The target is a maleate cis-trans isomerase family protein from Actinomycetes.

Target sequence: MATGAEACERALKLYGARRIGVVTPYQPIGDANVVRFFGEIGFEVTKIEGLKCPTAVSIAHVTEDELRRAILAVDGPEVDAIVQCGTNLSMVRLADEAERWLGKPVIAINAATWWMALRENGIREKVYGAGSLLREY

Starting nanobody, numbered sequentially along the chain: QVQLVESGGGLVQPGGSLRLSCAASRSISNYILLGWYRQAPGKERESVASHYGGGDIDYADSVKGRFTISRDNAKNTVYLQMNSLKPEDTAVYYCTTLLDSERRASWGQGTQVTVSS

The predicted pose of the binder on its target:
């Protein structure tokens, strides 16, 4: 299991989440792979928003407005947590902000990866501005 | 695992300054954490300064405004500038790195800093 996927799984289990919304930079085939992956490890993807980035370079140019819209598109009263996939899609700061808007976990894959790496190494210092996972756990 | 060698420690009077260096055996450009910790006799090791991969820097309250962490990627070196040193800063200072490519943090052997009249 790739480190980012393992980190997301651990984070979702920590939050007790079951039904998730997912934001990706992927085309529909990539989104389908994400839905299958989460289903296989016990999480229901209720909504997924793939930004359909045509190249790795275009992922870096995704705007904050596009990300805000994607976050809102995958949220709902049935959604326990939101996960952002794609290590090249920078959303750590926005995910932290979105948790305040939505009152639920918003997990950027890079924040989860950092959280798992730090905690596995006994580094317990709380990190602010990068989501509740690093701030509280 | 990366090898880390600290240097720059020594004896200094209160109010003095020291600059610690931490030379890494490989690139530190892609990191989760570059950090300085210290341990005084009879005390637990504590975080002093942390440089996170996203650019955020955090300092222990006891050193804010006096200590500065920095790095030089070309030299694979992490620095700790320590100004306005106080006797309570006396400790062994350890460098640590957690690189993106590794799951285990690396630690140096430490350098002694003694602040005394």
């Amino acid at each position: 299991m790739a480190t980012g996927a393992e980190a997301c799984e651990r984070a979702l289990k920590l939050y007790g989440a079951r039904r998730i919304g997912v934001v990706t930079p992927y085309q529909p085939i990539g989104d389908a792979n994400v839905v299958r992956f989460f289903g296989e490890i016990g999480f229901e993807v209720t909504k997924i928003e793939g930004l359909k980035c045509p190249t790795a370079v275009s992922i870096a140019h995704v705007t904050e407005d596009e990300l805000r819209r994607a976050i809102l598109a995958v949220d709902g009263p049935e959604v326990d947590a939101i996960v952002q996939c794609g290590t090249n899609l920078s959303m750590v700061r926005l995910a932290d902000e979105a948790e305040r808007w939505l009152g639920k976990p918003v997990i950027a894959i890079n924040a989860a990866t950092w959280w798992m790496a730090l905690r596995e190494n006994g580094i317990r210092e709380k990190v602010y501005g990068a989501g509740s996972l690093l701030r509280e756990y | 695992q990366v090898q880390l060698v600290e240097s720059g420690g020594g004896l200094v009077q209160p109010g003095g300054s020291l600059r610690l260096s931490c030379a890494a055996s490989r690139s530190i450009s892609n990191y989760i954490l570059l950090g300085w910790y210290r341990q005084a006799p009879g005390k637990e090791r504590e975080s002093v300064a942390s440089h996170y991969g996203g650019g955020d820097i955090d300092y222990a309250d006891s050193v804010k405004g006096r200590f500065t962490i920095s790095r030089d990627n070309a030299k694979n070196t992490v620095y700790l500038q320590m100004n306005s040193l106080k006797p309570e800063d006396t400790a062994v200072y350890y460098c640590t790195t957690l690189l993106d490519s590794e799951r285990r943090a690396s630690w140096g052997q430490g350098t002694q800093v003694t602040v005394s009249s």

All structures and binding outcomes here are computer predictions rather than measurements.

## Step 1: Leu33→Ile/Leu98→Lys

The binder's Leu33, in CDR1, rests on the target's Leu118 and Ile123, while Leu98, in CDR3, lies against its Ala117 and Leu118. Judged against the starting design, Leu33→Ile/Leu98→Lys is predicted to weaken binding.

The model can no longer place the binder reliably. Either a reshaped side chain or a new charge could disturb this hydrophobic patch, and the pair cannot tell us which.

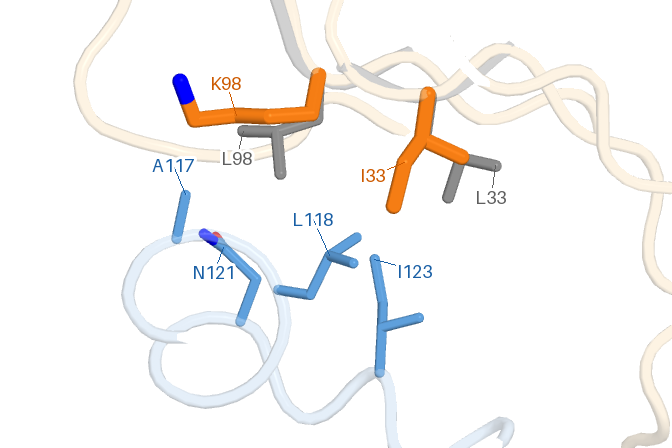
Leu33→Ile/Leu98→Lys beside the target's Ala117, Leu118, Asn121 and Ile123, with old side chains in gray, new ones in orange and target residues in blue. Each close-up shows one of several predicted models, with close polar atoms joined by dashes; the text goes by what most predictions agree on, which may be fewer bonds.

## Step 2: Ile32→Pro

Ile32, in CDR1, sits against the target's Trp114 and Leu118. Our model estimates that Ile32→Pro diminishes binding.

No dependable pose emerges. Proline has less reach than isoleucine and restricts the backbone, so it may both give up hydrophobic contact and bend the loop.

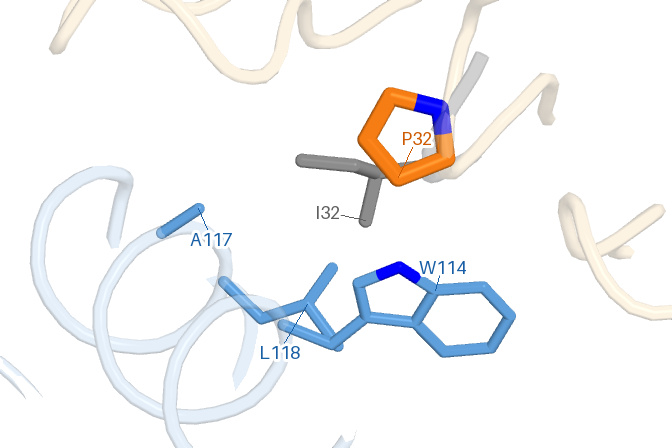
Ile32→Pro with the target's Trp114, Ala117 and Leu118.

## Step 3: Ala105→Ser

Ala105, in CDR3, nestles against the target's Asn121 and hydrogen bonds to it through the backbone. Ala105→Ser yields a looser binder in the prediction.

The binding pose becomes uncertain. Serine can make the same backbone bond, so the likely trouble is its added hydroxyl, in a spot that may suit only a small, nonpolar group.

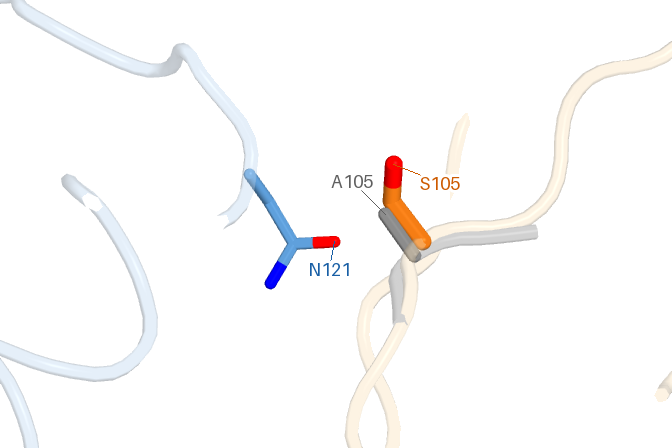
Ala105→Ser next to the target's Asn121.

## Step 4: Arg103→Tyr

Arg103, in CDR3, forms salt bridges with the target's Glu6 and Glu120, sits near the like charge of its Arg10, and makes a backbone hydrogen bond to its Asn121. The model suggests that Arg103→Tyr leaves affinity lower than before.

The variant has no trustworthy placement. A stiff, neutral ring is probably a poor substitute for a long, flexible cation on this polar surface.

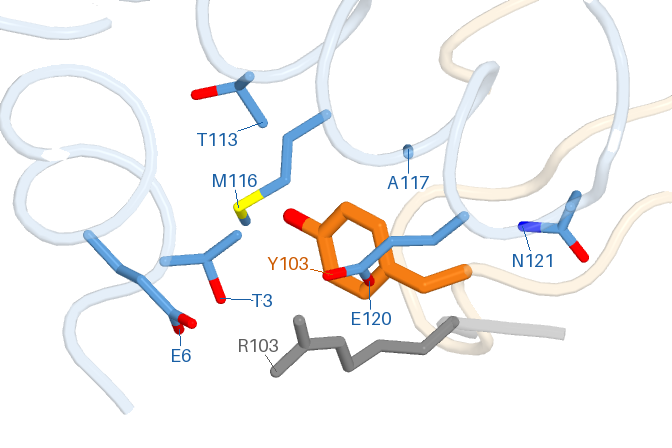
Arg103→Tyr among target residues including Glu6, Glu120 and Asn121.

## Step 5: Asp56→Gly/Arg104→Thr

Asp56, in CDR2, makes a salt bridge with the target's Arg93, and Arg104, in CDR3, only grazes its Asn121. Asp56→Gly/Arg104→Thr probably impairs binding, according to the model.

It finds no convincing arrangement for the complex. Glycine removes a side chain from the interface and may loosen CDR2, but the threonine could just as well be responsible.

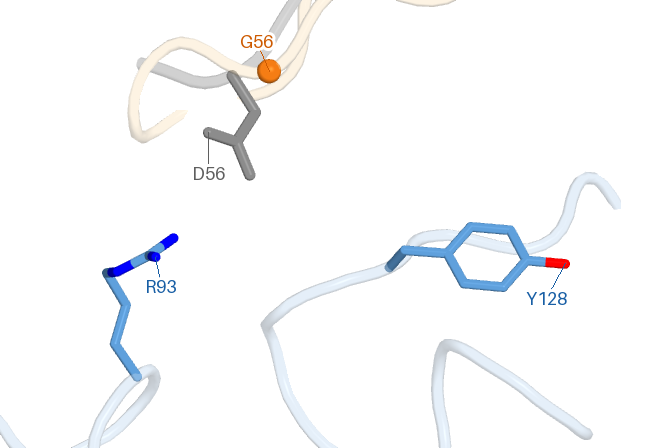
Asp56→Gly with the target's Arg93 and Tyr128.

## Step 6: Leu98→Phe

This time the binder's Leu98, which covers the target's Ala117 and Leu118, changes alone. Against the best design so far, still the starting one, Leu98→Phe confers diminished predicted binding.

The binder's position is left unresolved. Phenylalanine is hydrophobic too, which suggests a problem of size or shape against the target's helix.

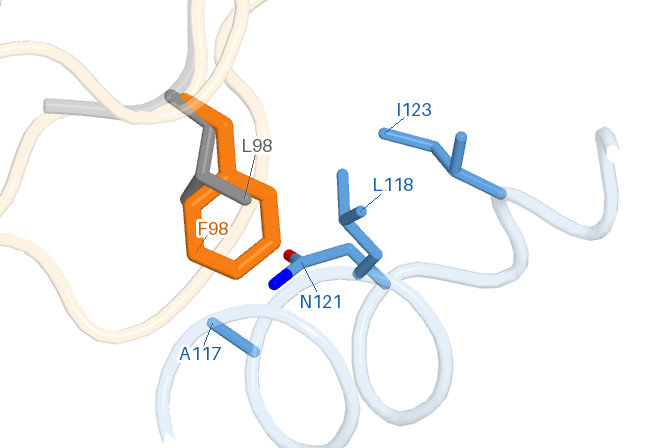
Leu98→Phe facing the target's Ala117, Leu118, Asn121 and Ile123.

## Step 7: Gly54→Ala/Asp58→Ser

In CDR2, Gly54 brushes the target's Trp114, and Asp58 has no lasting contact with the target. Our model estimates that Gly54→Ala/Asp58→Ser boosts binding, and both mutations are carried forward.

Ala54 lightly touches the target's Val92 and Trp114, while Ser58 still makes no steady contact. Nearby, the binder's Tyr52 now leans on the target's Leu118, and Asp56 gains a backbone-to-backbone hydrogen bond with its Tyr128. The binder's Arg103 loses both its salt bridge to the target's Glu6 and its closeness to Arg10. CDR2 may be settling into a better fit, though neither mutation can take the credit alone.

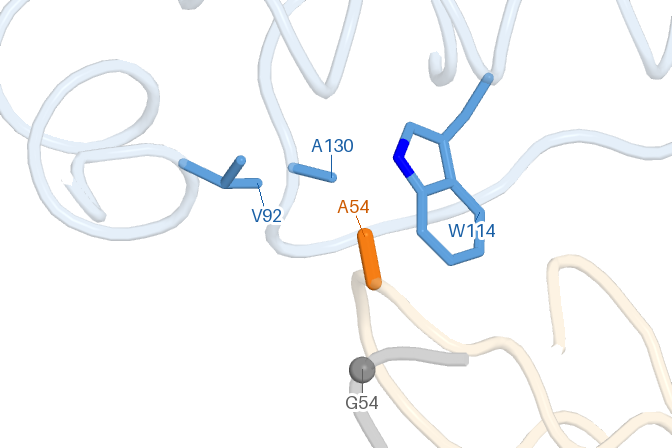
Gly54→Ala near the target's Val92, Trp114 and Ala130.

## Step 8: Gly55→Gln/Ala105→Phe

The backbone of Gly55, in CDR2, hydrogen bonds to the target's Arg93, and Ala105 still fits against its Asn121. Applied to the new best design, Gly55→Gln/Ala105→Phe yields a much looser binder in the model.

No reliable pose remains. Since even serine fares poorly at position 105, a large ring there is a natural suspect, but glutamine may also distort CDR2.

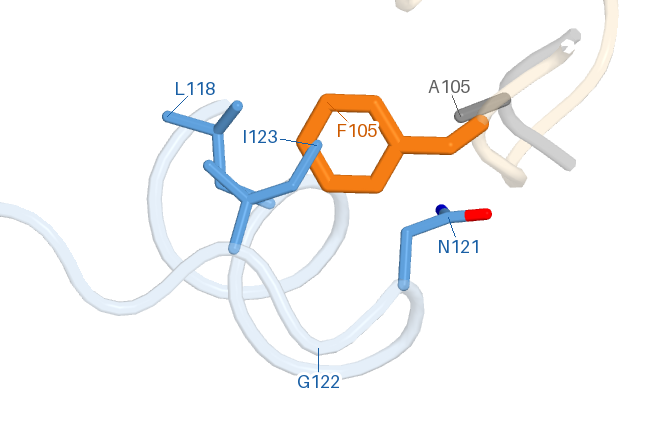
Ala105→Phe with the target's Leu118, Asn121, Gly122 and Ile123.

## Step 9: Leu98→Phe, with the altered CDR2

In the best design so far, Leu98 contacts the target's Asn121 as well as Ala117 and Leu118. The model suggests that Leu98→Phe leaves affinity far lower than before.

Once again the complex cannot be placed with confidence. The same result in two backgrounds supports the idea that this space fits leucine closely.

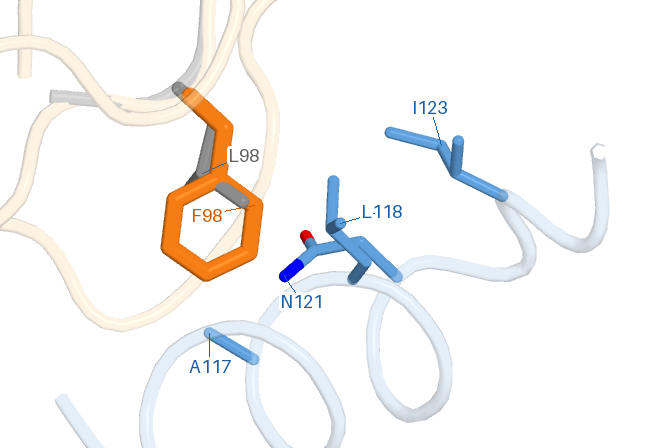
Leu98→Phe beside the target's Ala117, Leu118, Asn121 and Ile123.

## Step 10: Arg103→Ile

The binder's Arg103 now lies against the target's Met1 and retains its backbone hydrogen bond to Asn121. By the model's estimate, Arg103→Ile probably impairs binding.

Ile103 keeps the backbone bond but loses the Met1 contact. As with tyrosine, the replacement may lack the reach or polar character that makes arginine useful here.

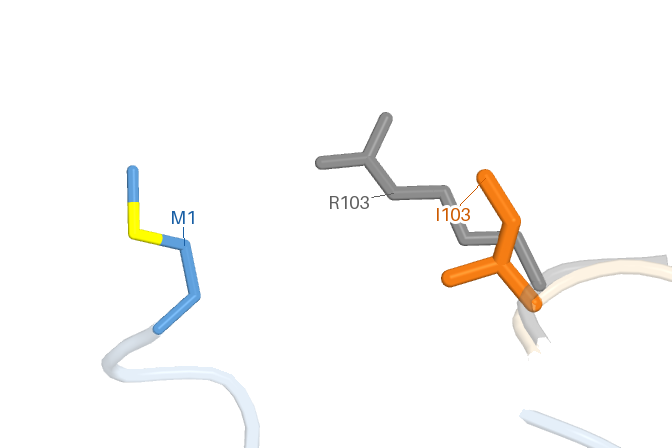
Arg103→Ile with the target's Met1.

## Step 11: Gly55→Asp

Here the binder's Gly55, whose backbone bonds to the target's Arg93, changes by itself. Judged against the best design so far, Gly55→Asp is expected to reduce binding.

Asp55 makes no steady target contact, despite a charge that could complement Arg93. The binder's Asp56 loses its backbone bond to the target's Tyr128, and Arg103 returns to the target's Glu6 and Arg10. The loop may need a backbone shape that glycine adopts most easily, which would also fit the glutamine result.

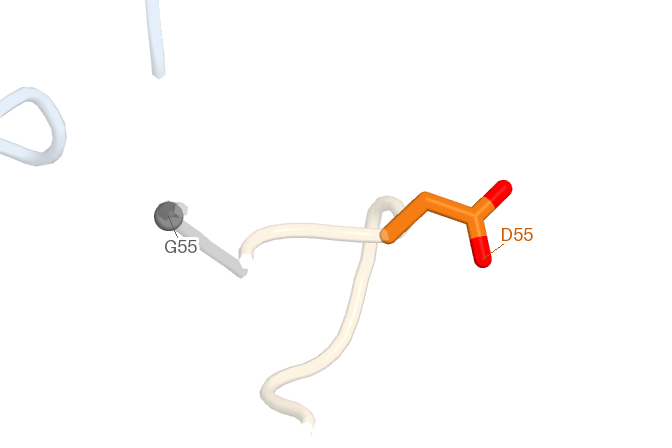
Gly55→Asp, with no target residue close enough to be drawn.

## Step 12: Asp100→Lys

Asp100, in CDR3, makes only glancing contact with the target's Trp114. Our model estimates that Asp100→Lys leaves binding about the same, and the mutation is not kept.

Lys100 does lie against Trp114, as a long side chain can along an aromatic ring. The new contacts don't explain why no benefit follows.

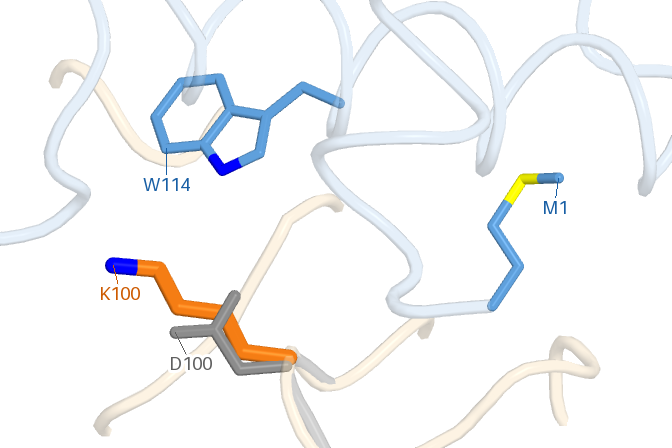
Asp100→Lys near the target's Met1 and Trp114.

## Step 13: Leu33→Ile

The binder's Leu33, resting on the target's Leu118 and Ile123, now changes without a partner mutation. Leu33→Ile yields a far looser binder in the prediction.

The model cannot settle on a pose. Isoleucine matches leucine in size but branches closer to the backbone, so shape appears to be what matters. This mutation could be enough to explain step 1, though that doesn't clear the lysine.

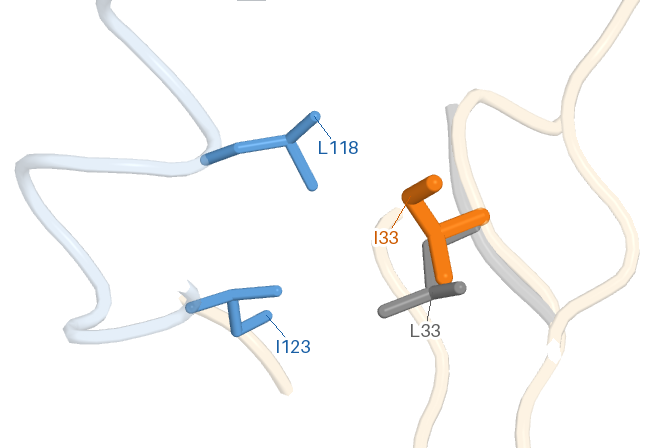
Leu33→Ile with the target's Leu118 and Ile123.

## Step 14: Gly53→Pro

Gly53, in CDR2, just reaches the target's Trp114. The model suggests that Gly53→Pro leaves affinity higher than before, and the proline joins the best design so far.

Pro53 now sits against Trp114, although the binder's Asp56 gives up its backbone bond to the target's Tyr128. Proline rings pair well with aromatic faces, and this one may also stiffen the loop in a useful shape.

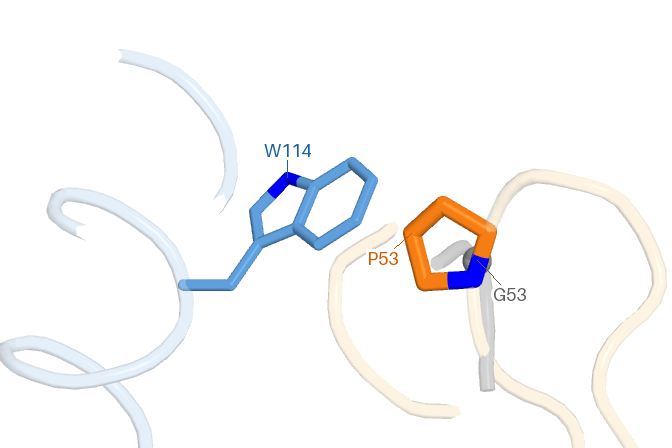
Gly53→Pro beside the target's Trp114.

## Step 15: Leu33→Phe

Leu33 still bridges the target's Leu118 and Ile123 in the proline-bearing design. In the model, Leu33→Phe probably impairs binding.

Phe33 touches the same two residues, but the binder's Leu98 loses its contact with the target's Leu118. The larger ring seems to crowd out a neighbor, another sign that this position depends on leucine's shape.

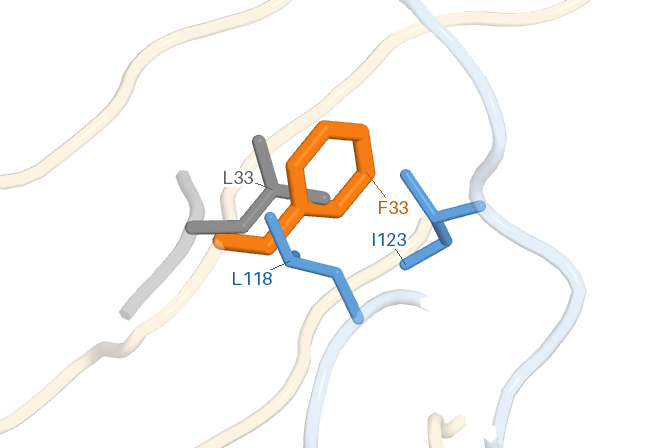
Leu33→Phe against the target's Leu118 and Ile123.

## Step 16: Asp56→Leu

The binder's Asp56, originally in a salt bridge, by now only skims the target's Arg93 and Tyr128. Judged against the best design so far, Asp56→Leu confers greatly improved predicted binding, and it is kept.

Leu56 lies on the target's Gly129. With the salt bridge gone, aspartate probably contributes little, whereas leucine can cover the backbone that a glycine leaves exposed. Glycine at position 56, tried in step 5, offers no such cover.

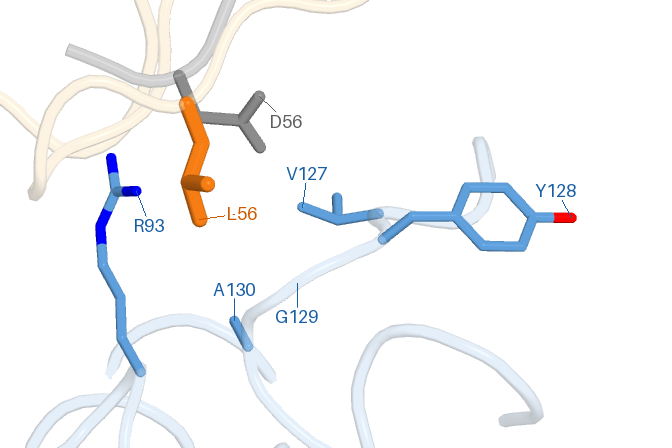
Asp56→Leu with the target's Arg93, Val127, Tyr128, Gly129 and Ala130.

## What this target wants

The best design overall carries Gly53→Pro/Gly54→Ala/Asp56→Leu/Asp58→Ser, all in CDR2. It is predicted to bind far better than the starting nanobody, with a confidently modelled interface.

Final sequence: QVQLVESGGGLVQPGGSLRLSCAASRSISNYILLGWYRQAPGKERESVASHYPAGLISYADSVKGRFTISRDNAKNTVYLQMNSLKPEDTAVYYCTTLLDSERRASWGQGTQVTVSS

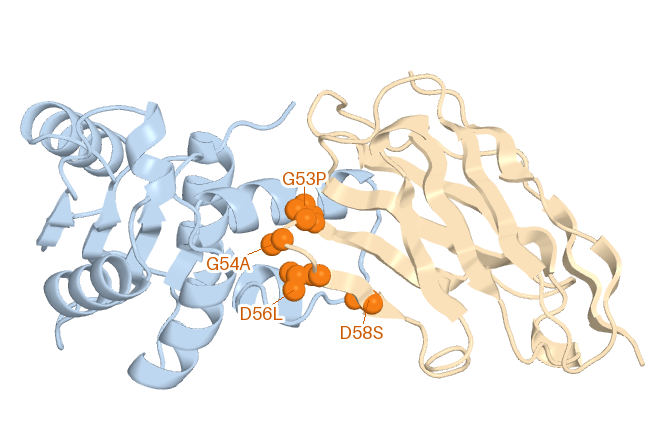
The final complex, with the target in pale blue, the binder in pale orange and the mutated side chains as orange spheres.

The predictions favor closely fitted hydrophobic side chains over the target's helical Trp114, Ala117 and Leu118 and the adjoining Ile123. The binder's Ile32, Leu33 and Leu98 provide them, and are best left as they are. Avoid proline at 32, isoleucine at 33 and phenylalanine at 33 or 98.

In CDR2, the model favors proline at 53 against the target's Trp114, a flexible glycine at 55, and leucine over aspartate at 56, on the target's Gly129. The binder's Tyr52 covers the target's Leu118 and Val127, and Ala54 makes a backbone hydrogen bond to its Arg93.

Polar contacts complete the interface. The binder's Arg103 and Ala105 hold the target's Asn121 through their backbones, and the predictions prefer arginine to tyrosine or isoleucine at 103 and a small, nonpolar side chain at 105. Framework residues Tyr37 and Ser47 meet the target's Glu125, Tyr37 with a hydrogen bond, though neither is tested by mutation here.